# Tuning a minibinder against a DUF4287 domain-containing protein

The target was a DUF4287 domain-containing protein.

Target sequence: MEGYQTQGGYSMNPKDMEKAIIRNLVDKTGRSLEQWLVVLRDTDLSRKRELKDYLKTVHGVGHFQAQTIVKFYFLD

Starting minibinder: SEIEEENEKLIKIIEKLEEKLYNIQLKLLGSMQIVEERGKKGDPEEAKKIKKRLEKIENILEKIENILEDIENELES

All structures here were computed rather than measured, so every effect on binding is a prediction.

## 1. E58V

E58V, computed against the starting design, came out positive for binding. On the binder's second helix, E58 had hydrogen-bonded to target H63 and packed against H63 and F64. Valine gave up the bond but kept the packing, suggesting that this aromatic patch preferred a small nonpolar neighbor to a charge. Farther along, binder E69 gained a hydrogen bond to the target's K48 backbone, while E69 and E72 lost salt bridges. E58V was carried forward.

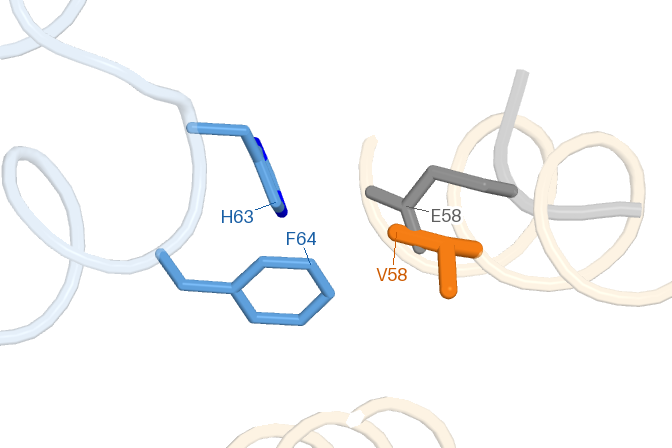
E58V beside target H63 and F64, with the old side chain gray, the new one orange and target residues blue. The close-ups each come from a single predicted structure, whose polar contacts are dashed; the text follows the consensus of the predictions, so the two can differ.

## 2. E4S, Q25D, E62D

Predicted affinity with E4S, Q25D and E62D stayed level with the best design so far. Binder position 4 had no steady contact either way. On the first helix, D25 kept the hydrogen bond to target H63, lost the one to Q67 and touched F64. The shorter D62 moved its salt bridge from target K56 to K52. These exchanges may have evened out, and none was kept.

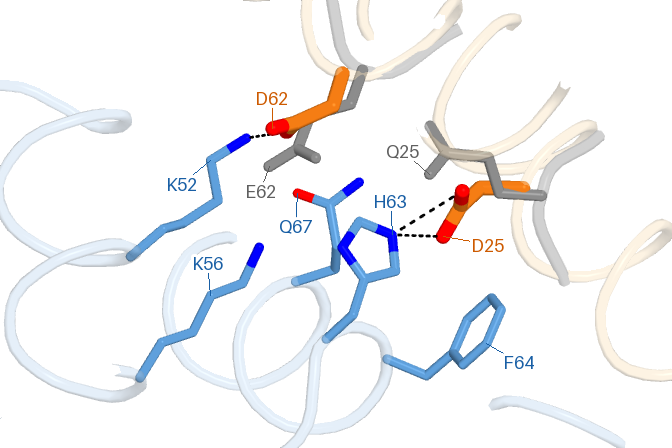
Q25D and E62D with target K52, K56, H63, F64 and Q67.

## 3. E65Q

E65Q is worth a look because it didn't move predicted binding. Removing this second-helix charge replaced a salt bridge to target K52 with a hydrogen bond to target Q67. Binder E69 picked up K52 instead, perhaps cushioning the loss. E65 stayed.

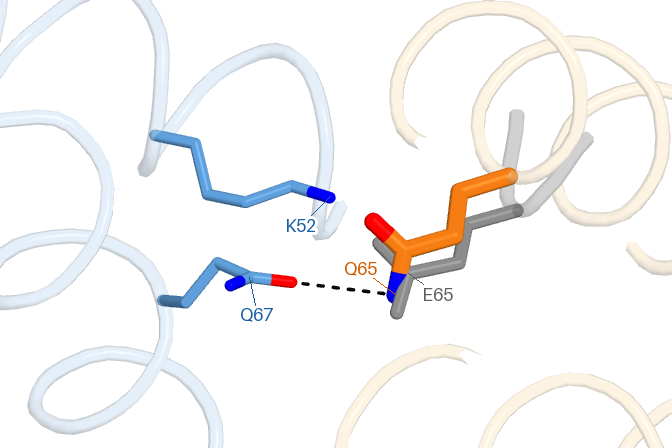
E65Q with target K52 and Q67.

## 4. L29Q, V58M, E69D

According to the model, L29Q, V58M and E69D together likely weakened binding a great deal. Q29 still touched target M17, I21 and F64, but put a polar amide into that greasy patch. M58 kept valine's partners. The shorter D69 lost glutamate's hydrogen bonds to the target backbone at K48 and R49. Either the misplaced amide or the lost bonds could explain the drop, and the mutant was discarded.

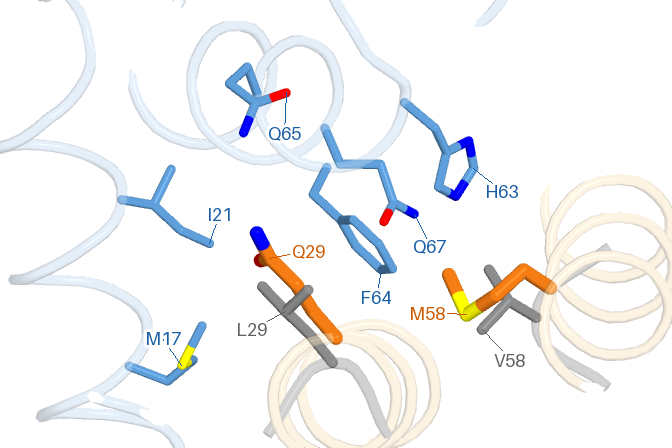
L29Q and V58M with target M17, I21, H63, F64, Q65 and Q67.

## 5. G30N, E62D, D70N

The mutant with G30N, E62D and D70N seemed, in the model, to bind more strongly than the best design so far. G30, on the first helix, had only grazed target M12 and M17. Asparagine hydrogen-bonded to the backbone of target Y10 and M12 and packed against S11, M12 and M17, while binder E37 settled against the same loop at G8 and G9. An amide suits such a loop because it can pair with exposed backbone groups.

D62 again switched from target K56 to K52, and N70 gave up a salt bridge to target R49. The loop contacts were the likeliest source of the gain, though G30N was not tested alone. All three substitutions were carried forward.

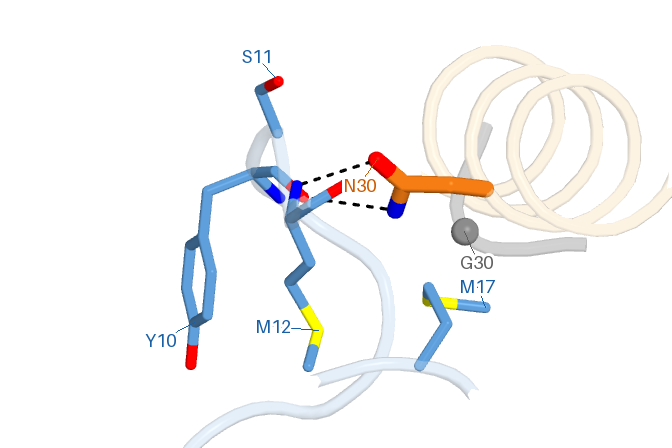
G30N with target Y10, S11, M12 and M17.

## 6. Q25L, D43E, E69D

Q25L, D43E and E69D were predicted to reduce affinity sharply relative to the new best design. L25 rested on target Q67 but could not make glutamine's hydrogen bonds to it and H63. Position 43, in the binder's loop, had no steady contact before or after. D69 again lost the bonds to the target's K48 and R49 backbone, suggesting that aspartate was too short, though Q25L may have shared the blame. The mutant was dropped.

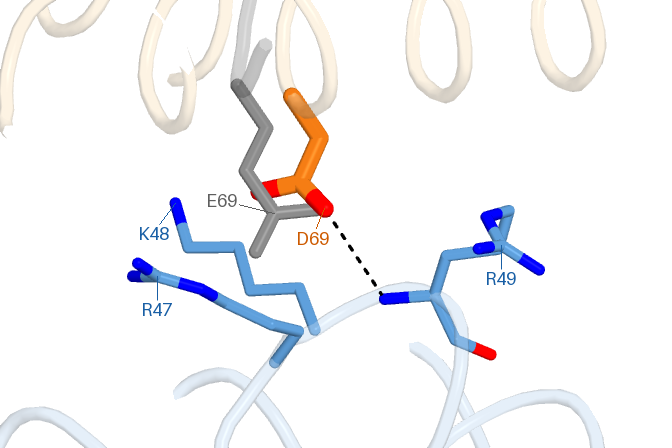
E69D with target R47, K48 and R49.

## 7. I34Y, E65K, E69K

I34Y, E65K and E69K, computed against the best design so far, were strongly negative for binding. The mutant had no reliable pose, so its contacts could not be read. Binder I34 had packed on target Y10, E65 had paired with K52, and E69 had nestled against R47, K48 and R49. Lysines facing this positive surface were plausibly repelled, although the bulkier tyrosine could also have interfered. None was kept.

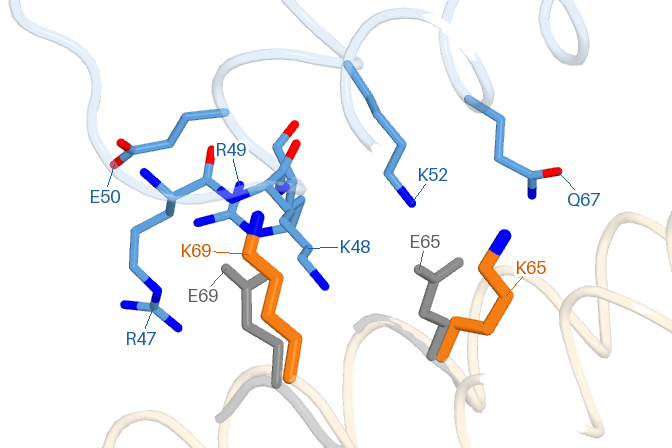
E69K and E65K laid onto the earlier design's pose, with target R47, K48, R49, E50, K52 and Q67.

## 8. R38M

Predicted affinity with R38M showed no real departure from the best design so far. Neither side chain at this first-helix position held a steady target contact. Neighboring E37 lost touch with target G8 and G9 at no apparent net cost. R38 stayed.

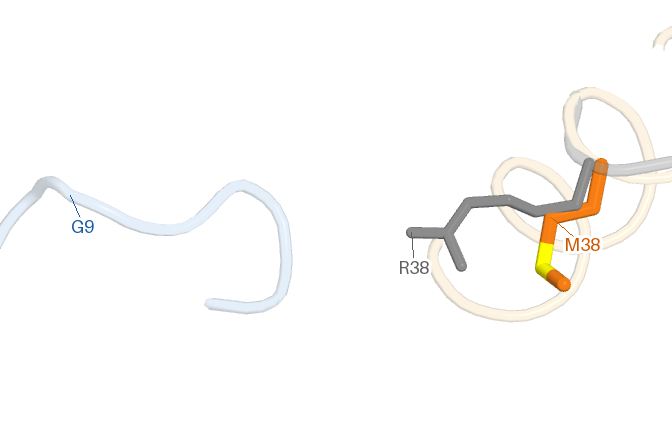
R38M near target G9.

## 9. D43E

D43E deserves a look, since on its own it left predicted binding unchanged. Neither acid in the binder's loop engaged the target, which pointed to Q25L or E69D as the cause of mutant 6's decline. D43 was retained.

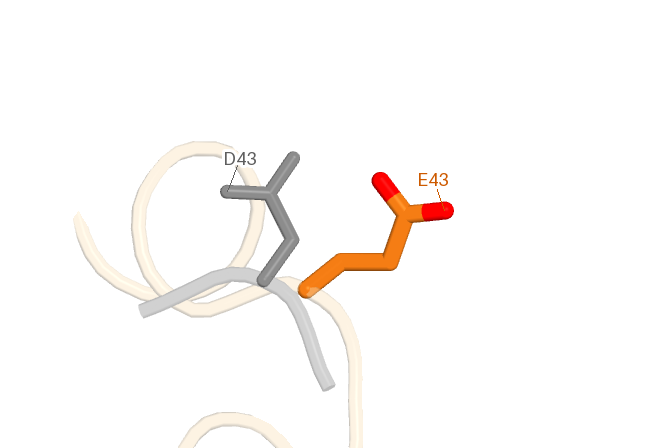
D43E, with no target residue close enough to draw.

## 10. N70D

From what the model said, N70D likely had no effect on binding. N70 had only brushed target R47. Restoring aspartate recovered the salt bridge to target R49, while binder E65 lost its bridge to K52. This reversal suggested that D70N had contributed little to mutant 5's gain. N70 remained.

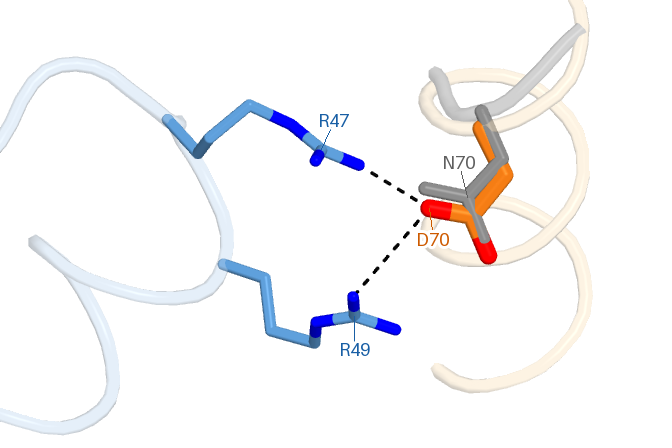
N70D with target R47 and R49.

## 11. K9R, E65Q, N70D

The mutant with K9R, E65Q and N70D appeared in the model to bind about as strongly as the best design so far. Binder position 9 stayed clear of the interface. Q65 gave up the salt bridge to target K52, while D70 paired with target R47 and R49. As neither substitution had mattered alone, these individual charge pairs looked optional. Nothing was carried forward.

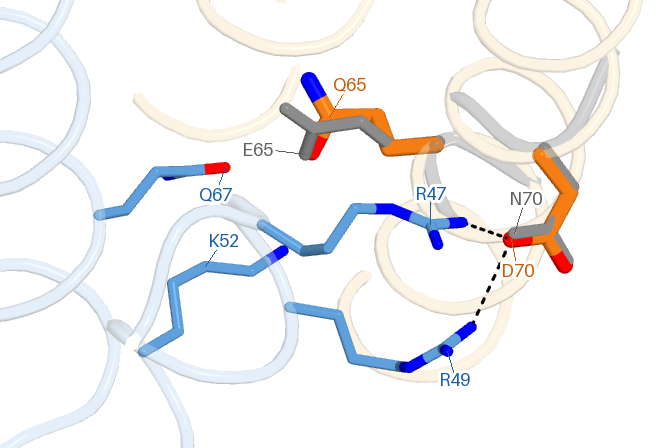
E65Q and N70D with target R47, R49, K52 and Q67.

## 12. N73V

N73V was predicted to preserve affinity. Near the end of the second helix, valine leaned on target R47 just as asparagine had, so this contact apparently did not need a polar group. N73 stayed.

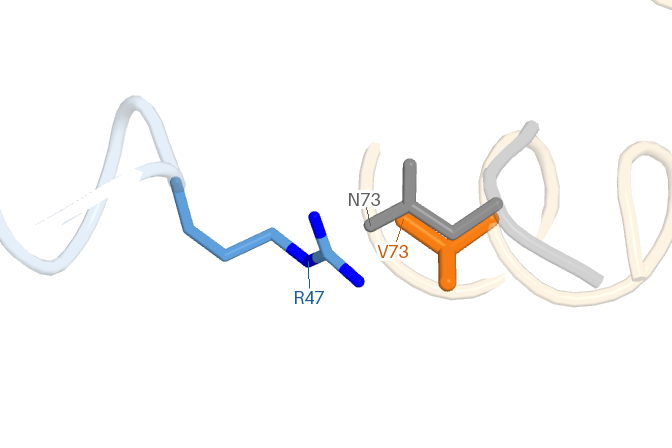
N73V beside target R47.

## 13. K27R

K27R, computed against the best design so far, was flat for binding. Both long, positive side chains packed from the first helix onto target P14, which offered no charge for arginine to exploit. K27 was retained.

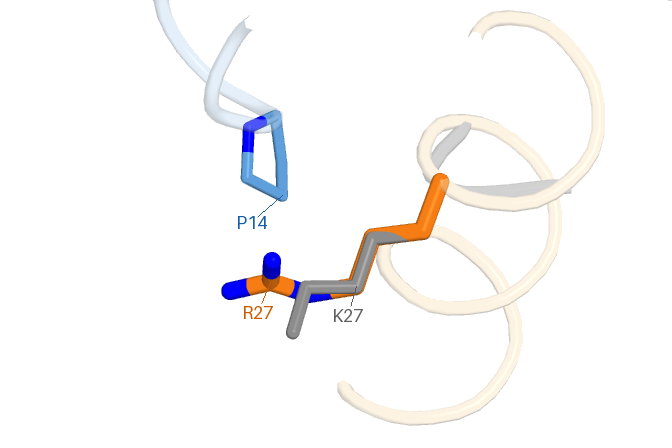
K27R beside target P14.

## 14. Q25T, E37N, E69S

Predicted affinity with Q25T, E37N and E69S declined from the best design so far. T25 packed on target F64 and Q67 without glutamine's hydrogen bonds. N37 lost contact with target G8 and G9, and binder N30 lost its bond to the Y10 backbone. S69 merely grazed target K48, without glutamate's backbone bonds. With several sites loosened at once, no single substitution could be blamed, and all were dropped.

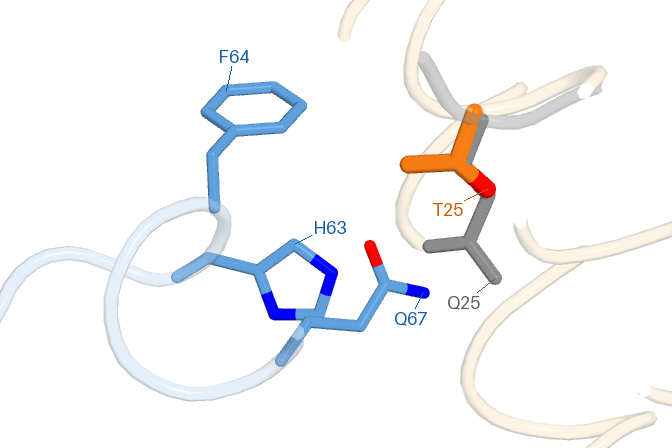
Q25T with target H63, F64 and Q67.

## 15. L26I, N30W, E65Y

L26I, N30W and E65Y merit a look because together they badly impaired predicted binding. On the first helix, I26 touched target M17 instead of leucine's partners, P14 and E18. W30 bonded to the target's S11 backbone but lost asparagine's bonds to Y10 and M12. Y65 lost the salt bridge to target K52. Since glutamine at 65 had shed that bridge harmlessly, the altered fit at 26 and 30 seemed the likelier cause, though tyrosine's bulk could have mattered. The mutant was discarded.

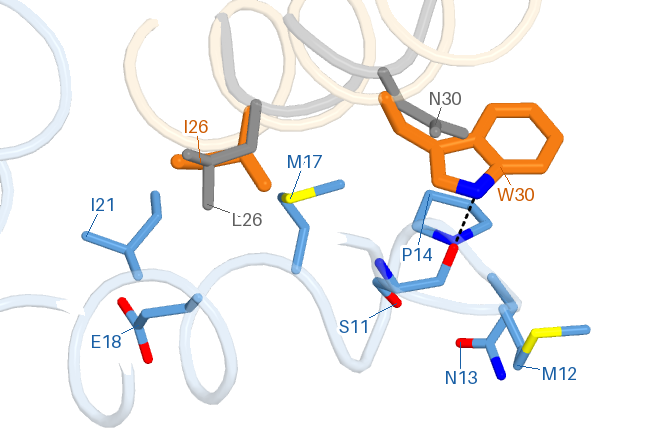
N30W and L26I with target S11, M12, N13, P14, M17, E18 and I21.

## 16. Q33E

The model suggested that Q33E likely made no difference to binding. Binder Q33 had packed on target G8, whereas glutamate only skimmed G8 and M17. That first-helix contact seemed dispensable, and Q33 stayed.

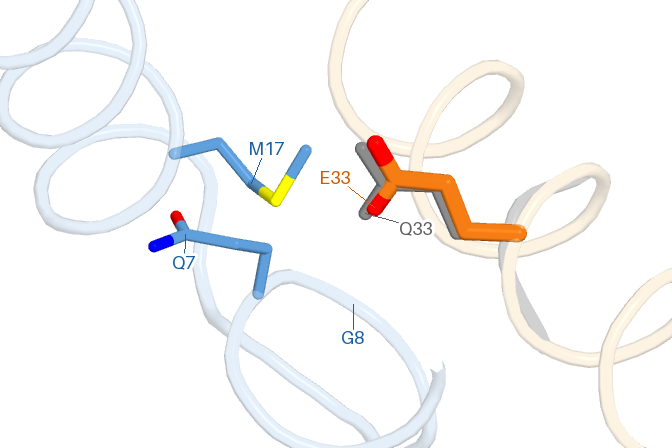
Q33E with target Q7, G8 and M17.

## What this target wants

The best design overall was mutant 5, carrying G30N, E58V, E62D and D70N. It was predicted to bind far better than the start, with a confidently modeled interface.

Final sequence: SEIEEENEKLIKIIEKLEEKLYNIQLKLLNSMQIVEERGKKGDPEEAKKIKKRLEKIVNILDKIENILENIENELES

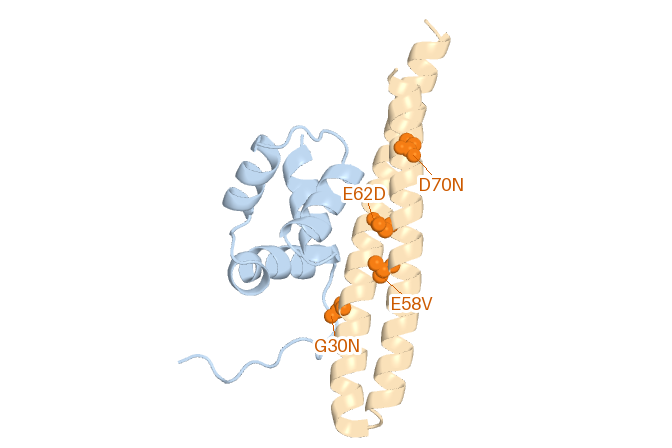
The final complex, with the target pale blue, the binder pale orange and side chains that differ from the start as orange spheres.

On the binder's first helix, the predictions favor leucines at 26 and 29 against the target's P14, M17 and F64 surface, a compact amide at 30 for the Y10 to M12 backbone, and a hydrogen-bonding side chain at 25 for H63. Binder Y22, never varied, bonded to target E18 and T68.

On the second helix, they favor a small nonpolar residue at 58 against target F64 and glutamate at 69, long enough to reach the K48 and R49 backbone. Every mutant that replaced E69 fared worse, though each carried other substitutions. Binder positions 27, 33, 38, 43, 65, 70 and 73 tolerated the single substitutions tried.

With the caveat that these changes were only tested in combination, the predictions argue against a polar residue at 29, a bulky ring at 30, a shorter side chain at 69, and positive charges facing the target's R47 to K52 stretch.